# A helical minibinder against a DUF2787 domain-containing protein

The surface this binder covers combines a helix, neighbouring strands and several loops, with hydrophobic side chains lying among charged ones. It belongs to a DUF2787 domain-containing protein from Gammaproteobacteria.

Target sequence: MNRKMTIHQSGLRLSVSQAFLNILYDVLPPHPDIPSATLIHFRDPKYTAEQGGFHPVEIRLLSRPDGWHFDYLTDFSYVGGPWPELEKELDISWRHPYVWHYLMGDIDAEEGSALFELWQRNFIRYWKMKIYTVSVHQER

Starting binder, 72 residues: MEEKIEQFKEASSVAERLAVIAAGAAQAAKSPAFSDEEKQKVKEFQDKVAEIVKEHDKVDDELVAEIERLAQ

The two are predicted to dock like this:
């Protein structure tokens, strides 16, 4: 079994950069033998509603015999109000499928891919700035 | 250094919000209710936003490179 465990898309075909994939390869655990899900959280420990900061990111990948498959990618922000809570900001589901942003609602795949390109470039920059603390949780 | 990181966050946030608004406008302009003239104006708006994003990308790349050098 000489497979590099690559990351695949099903359901959506978005423009995914190699630099973004390389970040995921760096933080992913060994590919499990059993189908499972892996959650990756990228978090700025200084982010609060009061002080701002870099928005947290959650990415879920499914393990399959042919490698990893995107399930969803979501970032979050504090939405205003007297009791600010983390709410979804950009939400991409490969399985349903959809691209959604809280400012505009559902976005078609053409426009969604362009937004995801910009989002990825910014995420990569934040990664290079060493902003994030990363945690990884494998579901069984 | 913290000042540059803060400027980076603000610039990135503005560019992303503009890109989201432009994407929403482009999607809405796919409706047959939009005239050809209206569709062209939306395309011009998208192009202006793309130029703003491109200029921000250049500045942001320079800031990241500087931060990386200082972190060594």
């Amino acid at each position: 079994m000489n497979r590099k465990m690559t990351i695949h898309q099903s359901g959506l075909r978005l423009s995914v950069s190699q630099a973004f994939l390389n970040i995921l390869y760096d933080v992913l655990p060994p590919h499990p033998d059993i189908p499972s899900a892996t959650l990756i959280h990228f978090r700025d420990p200084k982010y609060t509603a009061e002080q701002g900061g870099f928005h947290p990111v959650e990415i879920r990948l499914l393990s399959r015999p042919d490698g990893w498959h995107f399930d969803y990618l979501t970032d979050f922000s504090y939405v205003g109000g007297p009791w600010p809570e983390l709410e979804k900001e950009l939400d991409i589901s490969w399985r349903h499928p959809y691209v959604w942003h809280y400012l505009m609602g559902d976005i078609d795949a053409e426009e969604g891919s362009a937004l995801f390109e910009l989002w990825q470039r910014n995420f990569i920059r934040y990664w290079k700035m060493k902003i994030y603390t990363v945690s990884v949780h494998q579901e069984r | 250094m913290e000042e540059k990181i803060e400027q980076f966050k603000e610039a990135s946030s503005v560019a992303e919000r503009l890109a989201v608004i432009a994407a929403g406008a482009a999607q809405a302009a796919k409706s047959p209710a939009f005239s050809d003239e209206e569709k062209q104006k939306v395309k011009e708006f998208q192009d202006k936003v793309a130029e703003i994003v491109k200029e921000h990308d250049k500045v942001d790349d320079e800031l990241v490179a500087e931060i990386e050098r200082l972190a060594q």

All structures and binding outcomes here are computed predictions, with nothing measured in the laboratory. Each step makes one mutation in the template, meaning the best design so far.

## The two ends of helix 1

We begin with glutamine 27 to glutamate. The binder's Gln27 hydrogen-bonds to the backbone of target Asp106 and Asp108 and rests against Ile107 and Asp108. With this mutation, predicted binding drops sharply, and the starting design remains the template. The variant cannot be placed confidently on the target. Glutamate lacks the amide's hydrogen-bond donor, and its charge probably also suits the two aspartates poorly.

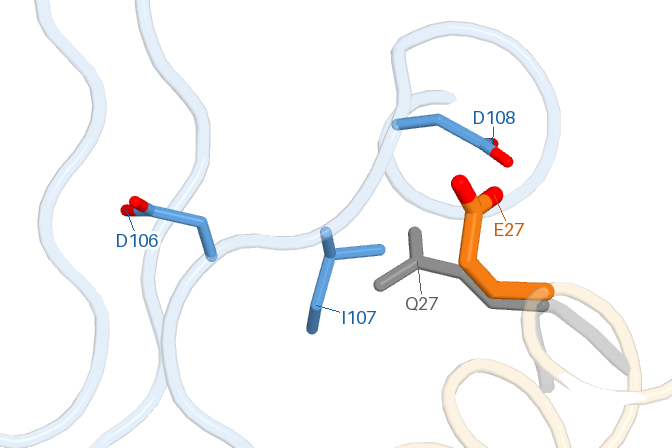
Glutamine 27 (gray, old) to glutamate (orange, new), overlaid on the earlier pose, with target Asp106, Ile107 and Asp108 in blue. Each close-up shows one of several predicted models, with close polar atoms joined by dashes; a bond that most other predictions lack is treated as absent in the text.

Glutamate 6 to lysine changes a residue with no lasting target contact. Next to the template, this variant is predicted to bind better, and Lys6 is carried forward. Lysine finds no steady partner either, so the contacts leave the gain unexplained.

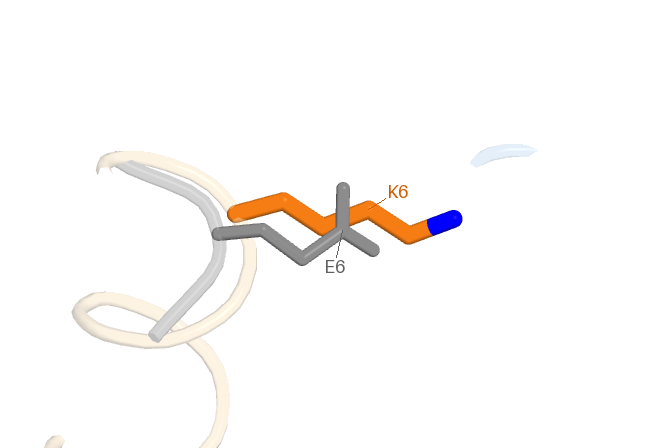
Glutamate 6 to lysine, with no target residue near enough to draw.

## Polar positions on helix 2

Aspartate 61 to glutamate lengthens a side chain that forms a salt bridge with target Arg125. I read the prediction as a loss for binding, so Asp61 stays. Glutamate only grazes Arg125, and binder Phe8 and Val64 lose contact with target Phe54 and Met129, respectively. Since the charge is unchanged, the bridge seems to depend on side-chain length.

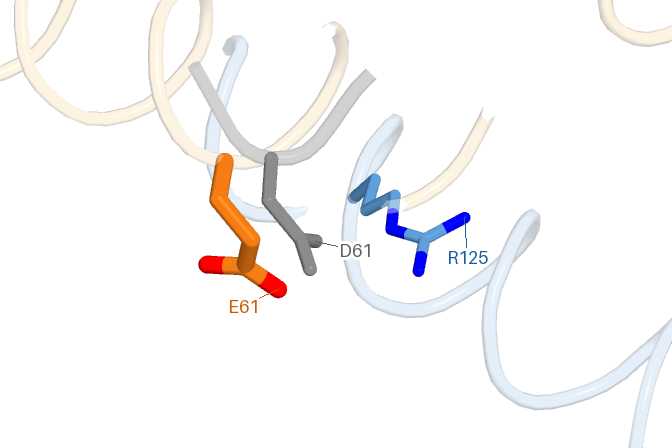
Aspartate 61 to glutamate, beside target Arg125.

The next step is glutamine 46 to glutamate, where the original side chain just brushes target Glu111. Modelled binding goes down a long way, and the template keeps Gln46. The glutamate has no stable target contact. Repulsion from Glu111 is plausible, though so faint a contact hardly explains so large a loss.

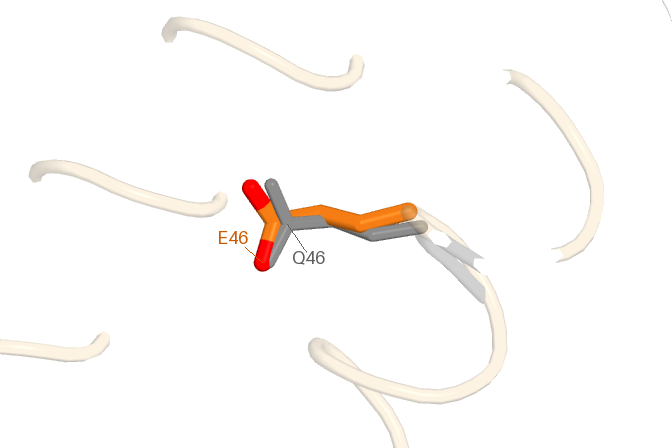
Glutamine 46 to glutamate, with the old binder overlaid on the new pose and no target residue within drawing range.

## The middle of helix 1

Serine 13 to aspartate puts a charge where the binder has no consistent partner. Compared with the template, the variant is expected to bind better, and it takes over. Asp13 lightly touches target His55, while new hydrogen bonds join binder Lys9 to the backbone of target Gly53, and binder Ser12 to target Asn122 and Tyr126. The benefit may come largely through these neighbours.

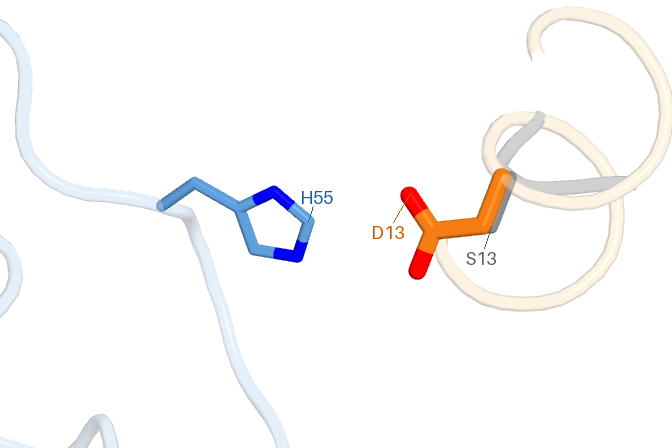
Serine 13 to aspartate, beside target His55.

Valine 20 to alanine trims a side chain nestled against target His101, Leu103, Met104 and Leu115. To my eye this is a gain for predicted binding, and Ala20 joins the template. Alanine still meets His101 and Leu115, and binder Lys9 and Asp13 now hydrogen-bond to target His55, although some other contacts disappear, including two hydrogen bonds from the previous step. A smaller residue may let the helix settle more comfortably.

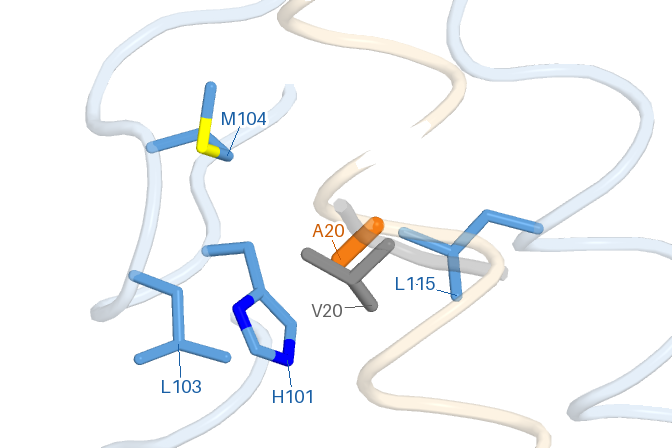
Valine 20 to alanine, among target His101, Leu103, Met104 and Leu115.

## Across the target's helix and strands

Histidine 56 to tyrosine swaps a ring that lies against target Asn122 and hydrogen-bonds to it. Computed binding stays about where it was, and His56 remains. Tyrosine makes both interactions too, which suggests that either polar ring can serve.

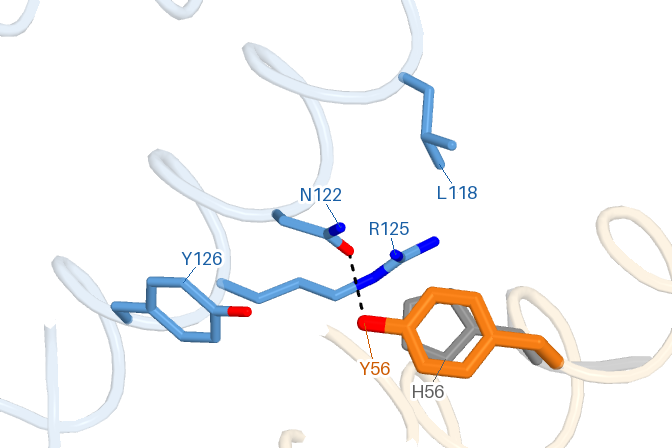
Histidine 56 to tyrosine, with target Leu118, Asn122, Arg125 and Tyr126.

Arginine 17 to serine shortens a residue that forms a salt bridge with target Glu89 and leans on Leu103. Set beside the template, the variant is predicted to bind about equally well, and Arg17 stays. Serine scarcely reaches Leu103, and binder Asp13 loses its hydrogen bond to target His55. Apparently neither that bond nor the bridge is essential.

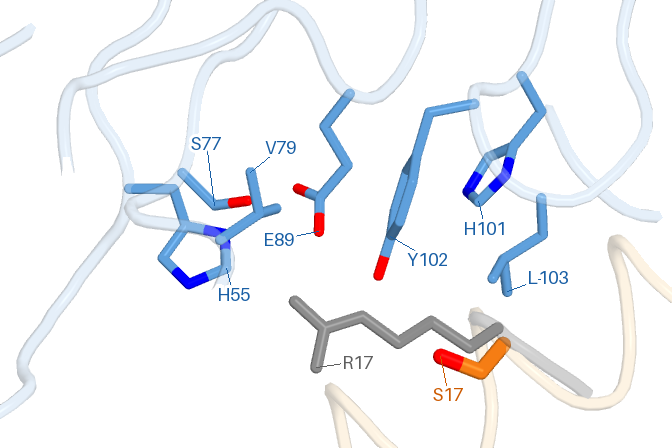
Arginine 17 to serine, with target His55, Ser77, Val79, Glu89, His101, Tyr102 and Leu103.

Alanine 20 to tyrosine places a ring where a methyl group meets target His101 and Leu115. As I see it, this is a large loss for modelled binding, so Ala20 is kept. Tyrosine touches the same pair, but binder Lys9 and Asp13 both lose their hydrogen bonds to target His55. Its bulk probably displaces the helix, which fits alanine also outranking valine.

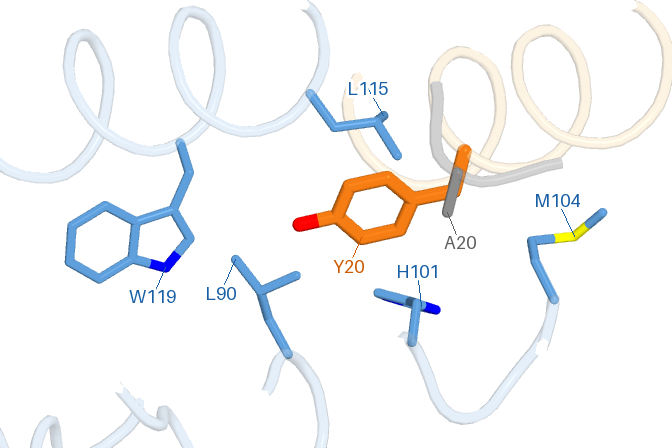
Alanine 20 to tyrosine, among target Leu90, His101, Met104, Leu115 and Trp119.

## The far end of helix 2

Isoleucine 67 to methionine changes a hydrophobic partner of target Met129. Predicted binding holds roughly steady, and the template is unchanged. Methionine lies against the same residue, so this contact seems to accept either nonpolar shape.

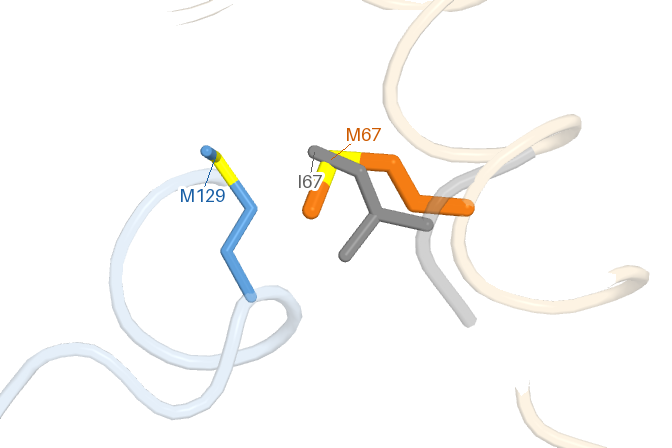
Isoleucine 67 to methionine, beside target Met129.

Aspartate 60 to glycine removes a side chain that, in the current template, rests on target Arg125. Against that template, the variant is computed to bind better, and Gly60 is adopted. Glycine hardly touches Arg125, so direct contact does not explain the gain. Elsewhere, binder Glu16 no longer sits close to target Asp75, and a small shift that eases this repulsion might contribute.

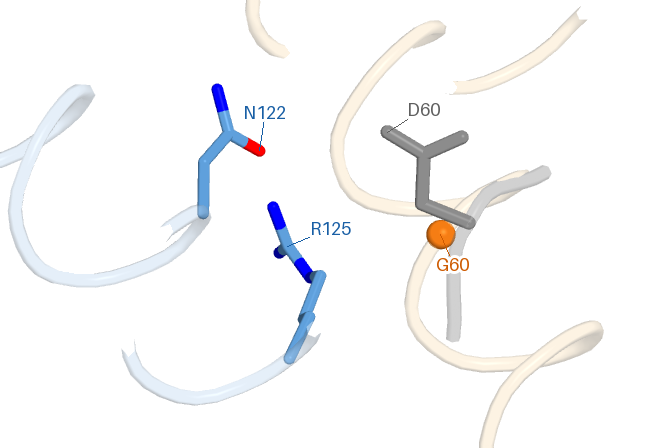
Aspartate 60 to glycine, with target Asn122 and Arg125.

## Along the length of helix 1

Lysine 6 to glutamate restores the starting residue at a position now skimming target Gln51. I take this as a non-event for predicted binding, and Lys6 stays. Glutamate makes no persistent contact. Lysine's earlier advantage does not show in this background, which argues against a firm charge preference here.

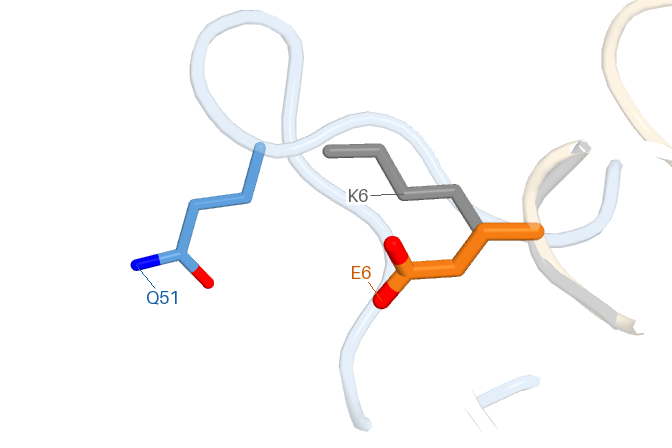
Lysine 6 to glutamate, near target Gln51.

Arginine 17 to glutamate reverses the charge of the residue contacting target Glu89 and Leu103. Expected binding more or less stays put, as does the template. Glutamate gives up the salt bridge but keeps the Leu103 contact and hydrogen-bonds to target Tyr102. Again, the bridge appears dispensable.

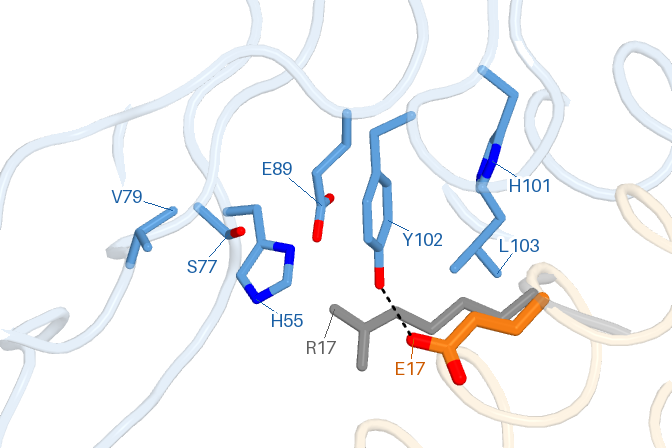
Arginine 17 to glutamate, with target residues including Glu89, Tyr102 and Leu103.

Alanine 23 to serine adds a hydroxyl to a side chain tucked against target Ile107 and Glu111. Relative to the template, the variant is modelled to bind about as well, and Ala23 remains. Serine still touches Ile107 and hydrogen-bonds to the Glu111 backbone. That bond may only repay the cost of taking the hydroxyl out of water.

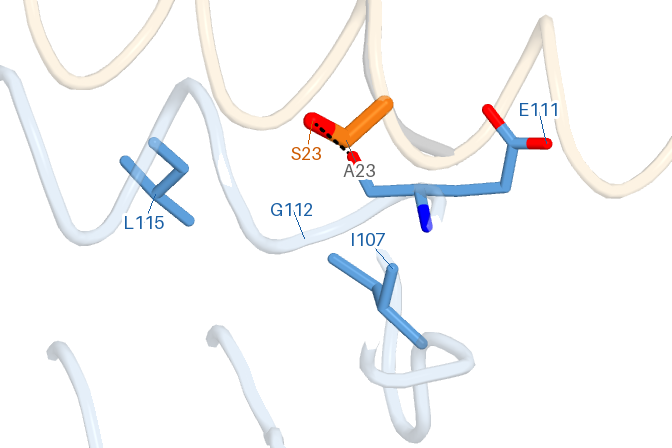
Alanine 23 to serine, with target Ile107, Glu111, Gly112 and Leu115.

Arginine 17 to lysine keeps the positive charge on the residue that meets target Glu89 and Leu103. My reading is that predicted binding is essentially unaffected, so Arg17 is retained. Lysine rests on Leu103 without bridging to Glu89. Together with serine and glutamate, it points to a tolerant position.

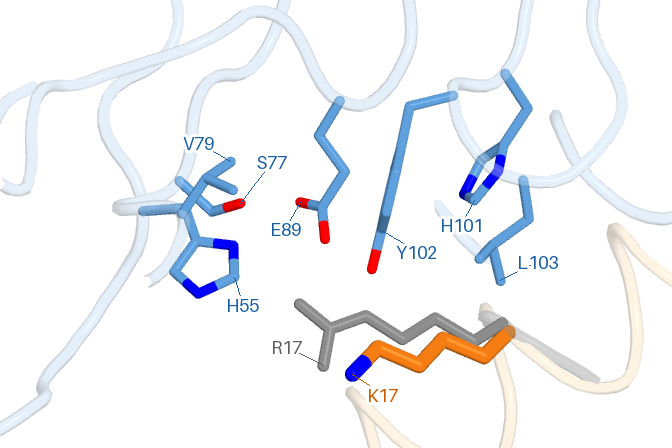
Arginine 17 to lysine, with target residues including Glu89, His101 and Leu103.

Alanine 26 to asparagine enlarges a residue in glancing contact with target Glu111. Computed binding remains about level, and the mutation is not carried forward. Asparagine sits more fully against Glu111, but extra contact with a flexible, charged side chain probably adds little.

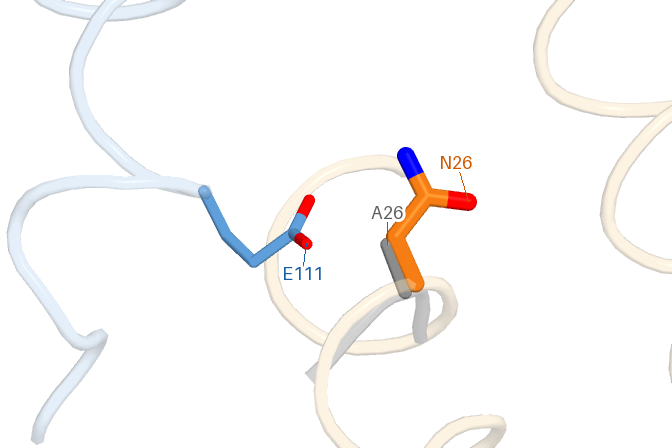
Alanine 26 to asparagine, beside target Glu111.

## The interface as a whole

The best design combines glutamate 6 to lysine, serine 13 to aspartate, valine 20 to alanine and aspartate 60 to glycine. It is predicted to bind far better than the start, with a confidently modelled interface.

Final sequence: MEEKIKQFKEASDVAERLAAIAAGAAQAAKSPAFSDEEKQKVKEFQDKVAEIVKEHDKVGDELVAEIERLAQ

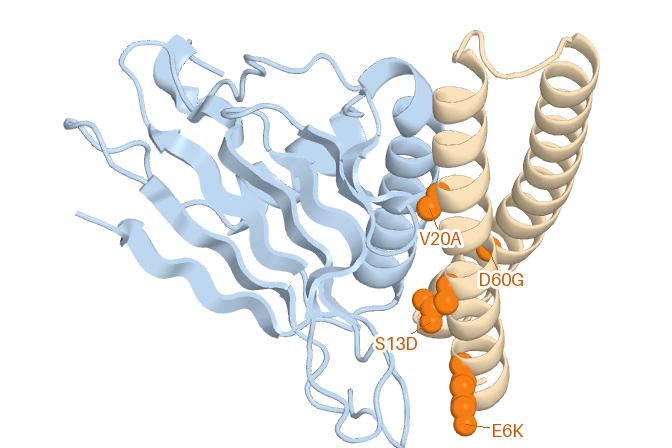
The final complex, with the target pale blue, the binder pale orange and side chains that differ from the start as orange spheres.

The predictions favor hydrophobic contact along the target's helix: binder Ile5, Phe8, Leu63 and Ile67 around target Met129, binder Ala19 and Ala20 on target Leu115, and binder Val53 on target Leu118. Polar residues frame this strip, with binder Lys30 pairing with target Asp108, Glu110 and Glu111, and binder Asp57 with target Arg121 and Arg125. Of these binder positions, only 20 and 67 are varied, so the other roles rest on the modelled structure alone.

The clearest predicted preferences in the binder are a very small side chain at 20, a glutamine amide at 27 for the target's backbone, and a short acid at 61 for target Arg125. Aspartate at 13 and glycine at 60 also help, perhaps indirectly, while positions 17, 23, 26, 56 and 67 tolerate the replacements tried. The predictions argue against bulk at 20, a longer acid at 61, and glutamate at 27 or 46, near the target's acidic patch.